The target is Anti-CBASS protein 2.

Target sequence: MIEDIKGYKPHTEEKIGKVNAIKDAEVRLGLIFDALYDEFWEALDNCEDCEFAKNYAESLDQLTIAKTKLKEASMWACRAVFQPEEKY

Starting antibody Fv, numbered sequentially along each chain: VH: EVQLVQSGAEVKKPGSSVKVSCKASGGSFRYYYISWVRQAPGQGLEWMGVIILYYDIINYAQKFQGRVTITADESTSTAYMELSSLRSEDTAVYYCARLRISAGGYSALIYWGQGTLVTVSS VL: NFMLTQPHSVSESPGKTVTISCTRSSGSIEIYDVQWYQQRPGSAPTTVIYDDNKRPSGVPDRFSGSIDSSSNSASLTISGLKTEDEADYYCQSTDSDGKSLVFGGGTKLTVL

Every structure here is predicted, and every outcome comes from scoring the modelled interface rather than from measurement.

## Step 1: Two tyrosines

What follows from VH Tyr31 to Glu and Tyr55 to Ile?

Prediction: The pair scores below the starting design. VH Tyr31 had rested against target Leu44, Ala53, Lys54 and Ala57, while VH Tyr55 hydrogen-bonded to target Asp61. The variant cannot be placed reliably, but glutamate probably suits that largely nonpolar patch poorly, and isoleucine lacks a hydroxyl.

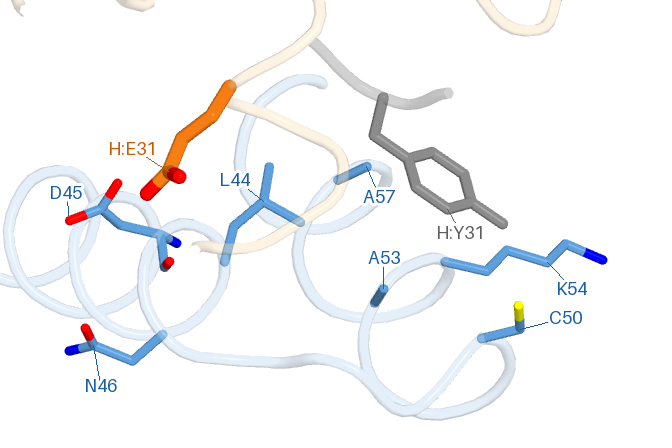
VH Tyr31 to Glu on the earlier pose, near target Leu44 and Lys54, with the old side chain gray, the new orange and the target blue. The close-ups each come from a single predicted structure, whose polar contacts are dashed; the text goes by what most predictions agree on, which may be fewer bonds.

## Step 2: Both chains

How do VH Ser28 to Thr, Ile101 to Tyr and Ile110 to Ala fare with VL Lys99 to Arg?

Prediction: They are computed to be unfavorable. Originally, VH Ser28 bonds to target Cys47's backbone, VH Ile101's backbone bonds to target Tyr37, and VH Ile110 leans on target Trp41. The new contacts are uncertain, though alanine may cover the tryptophan less well.

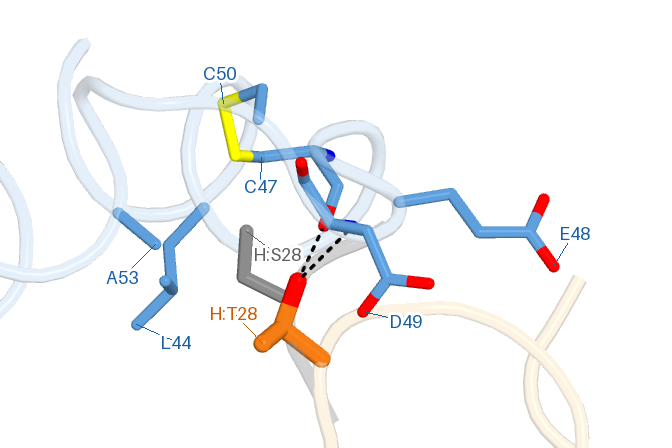
VH Ser28 to Thr beside target Cys47 and Glu48.

## Step 3: Positions 55 and 102

What about VH Tyr55 to Lys with Ser102 to Asn?

Prediction: The result is about level, so the starting design remains the running best. VH Lys55 trades a hydrogen bond and packing for a salt bridge to target Asp61, while VH Asn102 only grazes the target. VH Tyr54 shifts from target Lys54 and Glu58 to Ala57 and Asp61. Gains and losses seem to cancel.

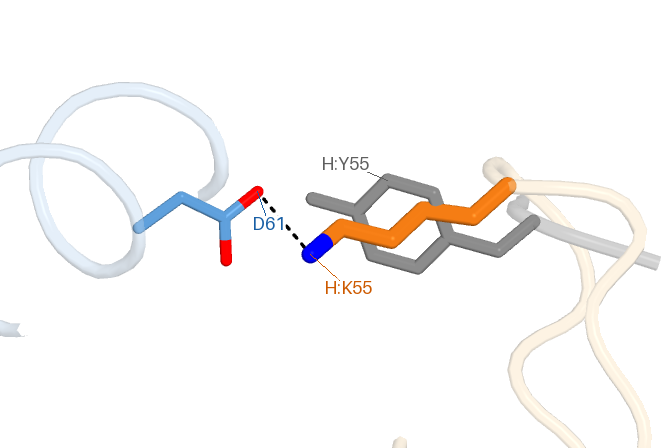
VH Tyr55 to Lys beside target Asp61.

## Step 4: Across CDR-H1

What comes of VH Gly26 to Asp, Ser28 to Asp, Tyr31 to Phe and Tyr32 to Val?

Prediction: This scores far below the running best. No dependable pose emerges, but the original loop lies by target Cys47 and Glu48, where added aspartates could meet repulsion.

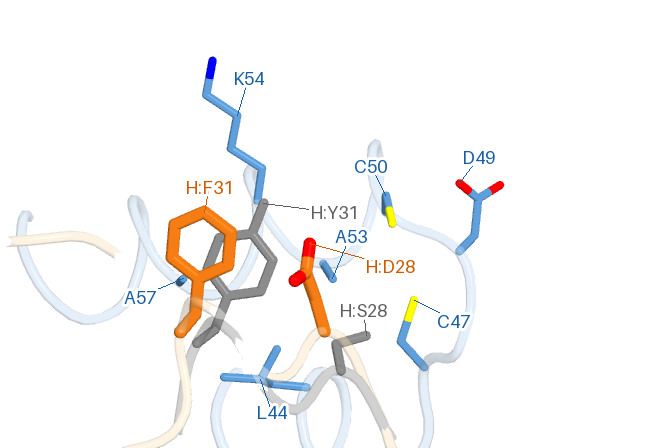
VH Tyr31 to Phe and Ser28 to Asp on the earlier pose, near target Leu44 and Cys47.

## Step 5: CDR-H1 and CDR-H3

How does the design take VH Gly27 to Tyr, Tyr31 to Asp, Arg98 to Tyr and Arg100 to Phe?

Prediction: The set is computed to be strongly unfavorable. VH Arg98 and Arg100 had both pressed on target Trp41, forming salt bridges to target Asp45 and Asp38 respectively. The variant's placement is unresolved, but neutral rings cannot supply those charges.

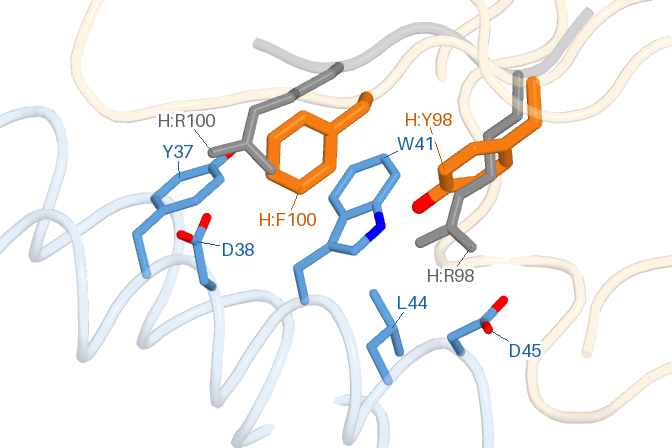
VH Arg100 to Phe and Arg98 to Tyr on the earlier pose, near target Asp38, Trp41 and Asp45.

## Step 6: Positions 26 and 98–100

And VH Gly26 to Glu, Arg98 to Trp, Leu99 to Met and Arg100 to Phe?

Prediction: These score far below the running best, with no trustworthy pose. VH Gly26 and Leu99 had hardly met the target, so losing the arginines' salt bridges is the likelier cause.

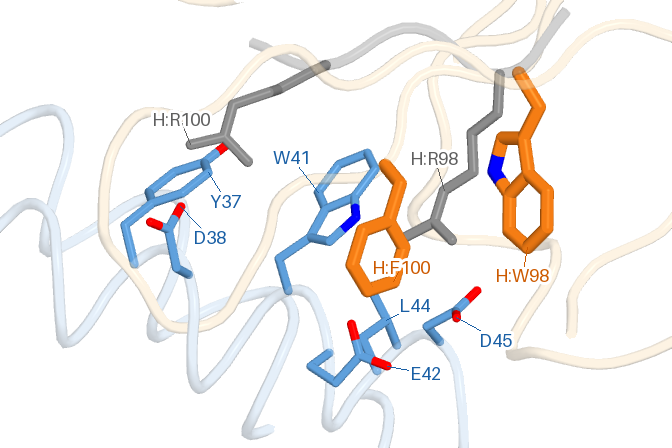
VH Arg100 to Phe and Arg98 to Trp on the earlier pose, around target Trp41.

## Step 7: Positions 31 and 99

What happens with VH Tyr31 to Asn and Leu99 to Tyr?

Prediction: The replacements are computed to be unfavorable. Their contacts cannot be assigned. Asparagine may be too small to cover target Leu44 and Ala57, and the new tyrosine could crowd target Trp41.

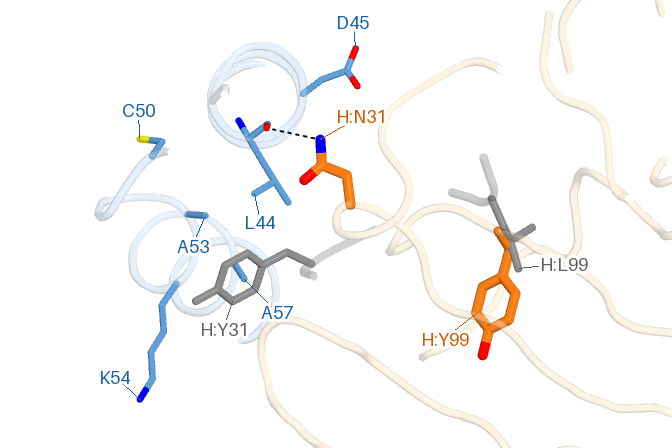
VH Tyr31 to Asn and Leu99 to Tyr near target Leu44 and Ala57.

## Step 8: Position 32 and CDR-H3

Where do VH Tyr32 to Leu, Arg98 to Met, Leu99 to Arg and Ile101 to Leu land?

Prediction: They score far below the running best. Methionine cannot keep the salt bridge to target Asp45, and an arginine next door apparently fails to compensate, although the pose is uncertain.

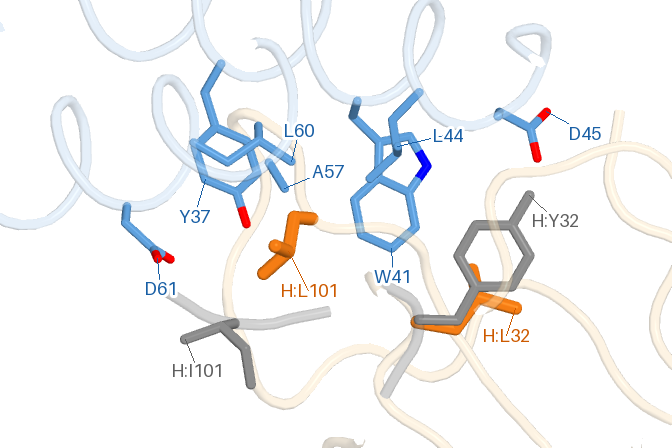
VH Ile101 to Leu and Tyr32 to Leu on the earlier pose, near target Tyr37 and Leu44.

## Step 9: Position 26 and CDR-H3

What of VH Gly26 to Pro, Arg100 to Phe, Ile101 to Asn and Tyr111 to Ile?

Prediction: The computed effect is strongly unfavorable. No clear pose results, plausibly because VH Arg100's salt bridge to target Asp38 and VH Tyr111's hydrogen bond to target Asp45 are both forfeited.

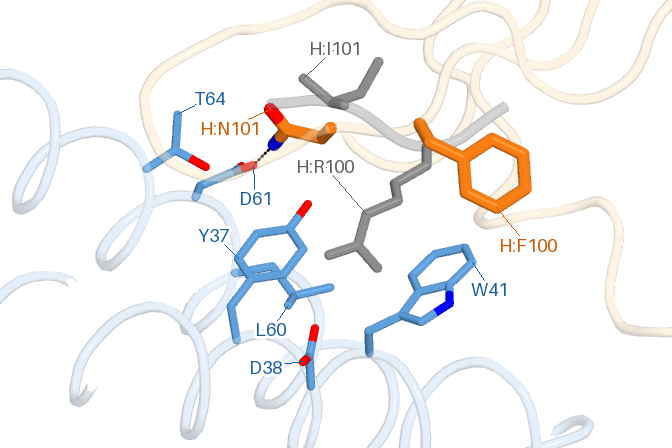
VH Ile101 to Asn and Arg100 to Phe near target Tyr37 and Asp38.

## Step 10: Within CDR-H3

How do VH Ile101 to Thr and Ala103 to Phe compare?

Prediction: They score above the running best and are carried forward. VH Thr101 keeps the backbone bond to target Tyr37, and its hydroxyl adds hydrogen bonds to target Tyr37 and Thr64. VH Phe103 lies against target Thr68 and Lys71, where alanine scarcely reached the surface. Neighboring VH Ser102 and Gly104 gain hydrogen bonds too. Either replacement could drive the gain.

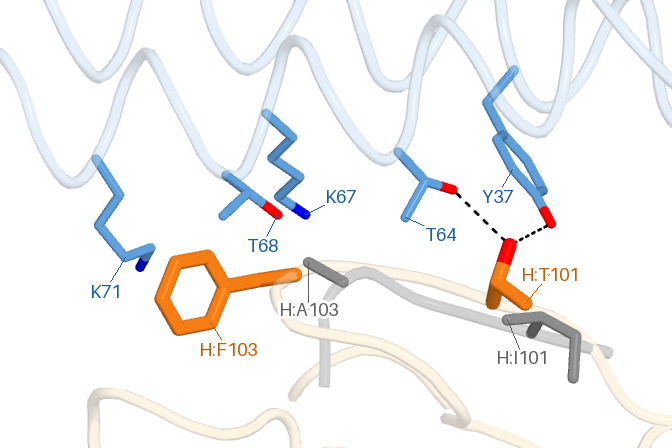
VH Ala103 to Phe and Ile101 to Thr near target Tyr37, Thr64 and Thr68.

## Step 11: Three VH loops

What results from VH Tyr31 to Arg, Tyr55 to Phe, Arg100 to Glu and Thr101 to Tyr?

Prediction: The variant scores far below the running best. Its geometry is unreliable, but glutamate would put like charge near target Asp38, and the hydroxyls that bonded to target Asp61 and Thr64 are gone.

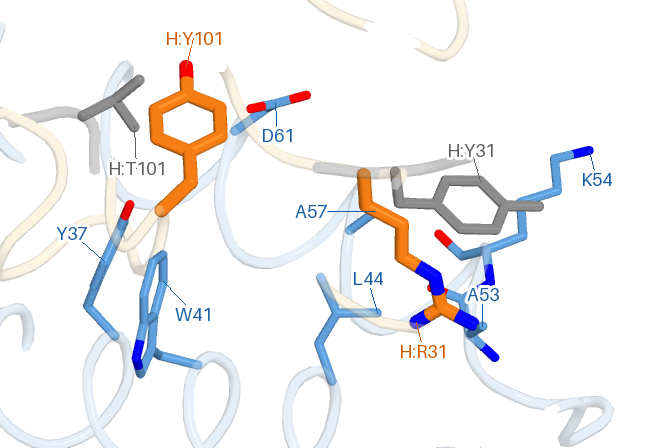
VH Tyr31 to Arg and Thr101 to Tyr on the earlier pose, near target Tyr37 and Leu44.

## Step 12: Four loops

What do VH Arg30 to Ser, Ile52 to Asp and Phe103 to Leu do alongside VL Asn53 to Ser?

Prediction: The combination is computed to be favorable and becomes the running best. The pose shifts, and VH Leu103 nestles among target Phe33, Asp34, Tyr37, Leu63, Thr64 and Lys67, its backbone bonding to that lysine. VH Arg100 gains a salt bridge to target Glu42. Meanwhile, VH Tyr54 leaves target Lys54 and Glu58, and VH Tyr55 loses its packing against target Asp61. The other replacements make no lasting contact but may contribute indirectly.

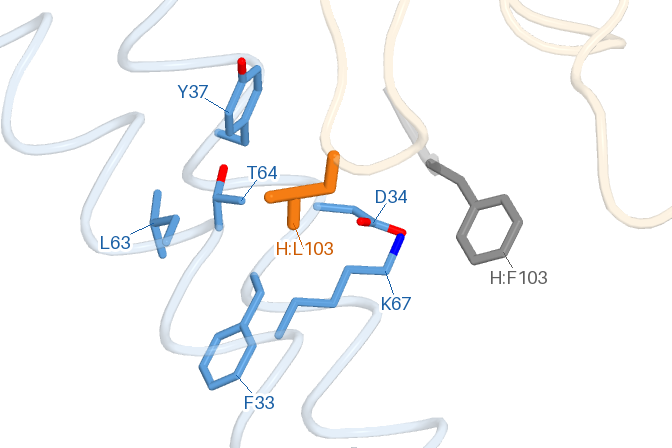
VH Phe103 to Leu near target Phe33, Tyr37 and Leu63, with the old binder laid onto the new pose.

## Step 13: Position 55

What does VH Tyr55 to Lys do alone?

Prediction: It scores above the running best and is kept. A salt bridge replaces the hydrogen bond to target Asp61. Unlike in step 3, VH Ser102 is retained and the tyrosine has no packing left to lose, which may let the charge pairing pay off.

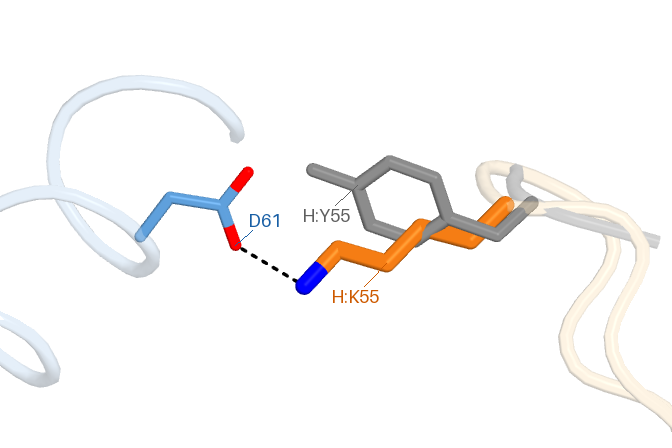
VH Tyr55 to Lys facing target Asp61.

## Step 14: CDR-H3 and CDR-L1

How about VH Leu103 to Phe with VL Tyr32 to Gln?

Prediction: This is computed to be unfavorable. VH Phe103 still meets target Phe33 and Tyr37 but loses target Leu63, Thr64 and the backbone bond to Lys67. Branched leucine seems to fit this pose better than a flat ring, though the VL replacement, without steady contact, could also matter.

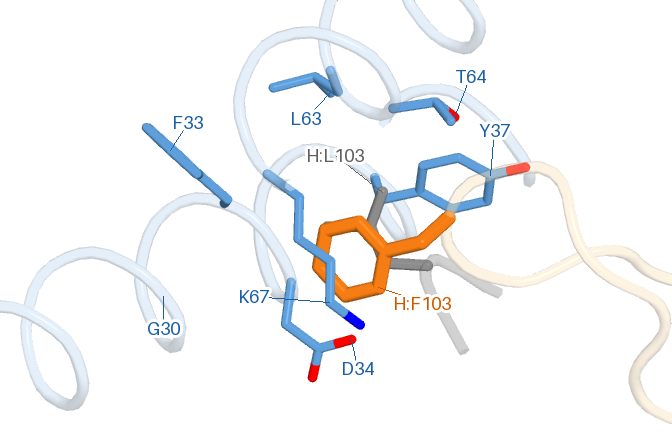
VH Leu103 to Phe near target Phe33, Leu63 and Lys67.

## Step 15: Position 100

What is the effect of VH Arg100 to Tyr?

Prediction: It scores far below the running best. Tyrosine still touches target Trp41 and hydrogen-bonds to target Asp45, but the salt bridges to target Asp38 and Glu42 vanish, and VH Leu103, Ile110 and Tyr111 lose contacts. This lone replacement suggests that packing cannot stand in for arginine's charge.

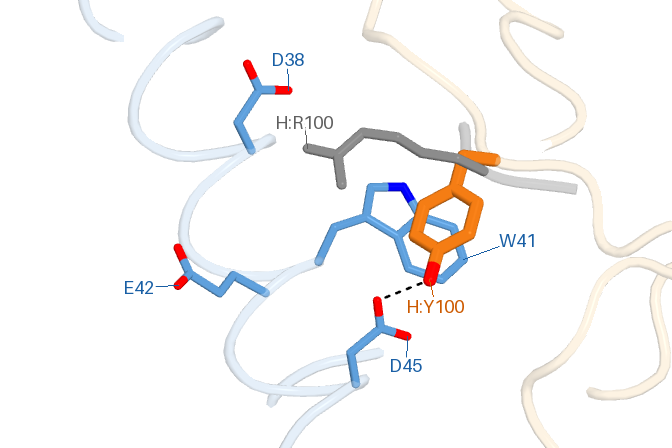
VH Arg100 to Tyr among target Asp38, Trp41, Glu42 and Asp45.

## Step 16: CDR-H2 and CDR-H3

How do VH Tyr54 to Asn, Lys55 to Gln, Arg98 to His and Arg100 to Lys perform?

Prediction: They are computed to be strongly unfavorable, and the pose is unsettled. VH Lys100 stays positive, but glutamine and mostly neutral histidine probably surrender the salt bridges to target Asp61 and Asp45.

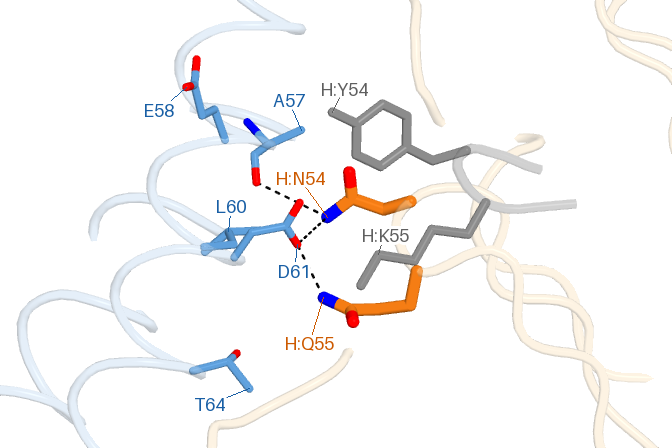
VH Tyr54 to Asn and Lys55 to Gln near target Ala57 and Asp61.

## The resulting design

The overall best comes from step 13 and scores far above the start, with a moderately confident predicted interface. It carries VH Arg30 to Ser, Ile52 to Asp, Tyr55 to Lys, Ile101 to Thr and Ala103 to Leu, plus VL Asn53 to Ser.

Final sequence: VH: EVQLVQSGAEVKKPGSSVKVSCKASGGSFSYYYISWVRQAPGQGLEWMGVIDLYKDIINYAQKFQGRVTITADESTSTAYMELSSLRSEDTAVYYCARLRTSLGGYSALIYWGQGTLVTVSS VL: NFMLTQPHSVSESPGKTVTISCTRSSGSIEIYDVQWYQQRPGSAPTTVIYDDSKRPSGVPDRFSGSIDSSSNSASLTISGLKTEDEADYYCQSTDSDGKSLVFGGGTKLTVL

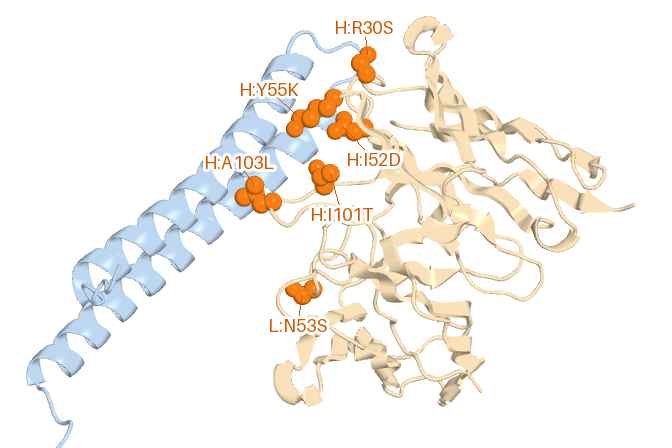
The final complex, with the target pale blue, the binder pale orange and side chains that differ from the start as orange spheres.

## What does this target want?

The predictions favor positive side chains facing the target's acidic helices: VH Arg98 at target Asp45, VH Arg100 at target Asp38 and Glu42, and VH Lys55 at target Asp61. Single replacements support the choices at VH 55 and 100, while the rest is inferred from combinations.

They also favor a small hydroxyl-bearing residue at VH 101 beside target Tyr37, and leucine at VH 103 between target Phe33 and Leu63. The best design retains VH Tyr31 over target Leu44, VH Ile110 against target Trp41, and VH Tyr111 bonded to target Asp45. The predictions discourage exchanging the CDR-H3 arginines for neutral or acidic residues, and every combination that replaces VH Tyr31 or adds an acidic residue to CDR-H1 scores lower.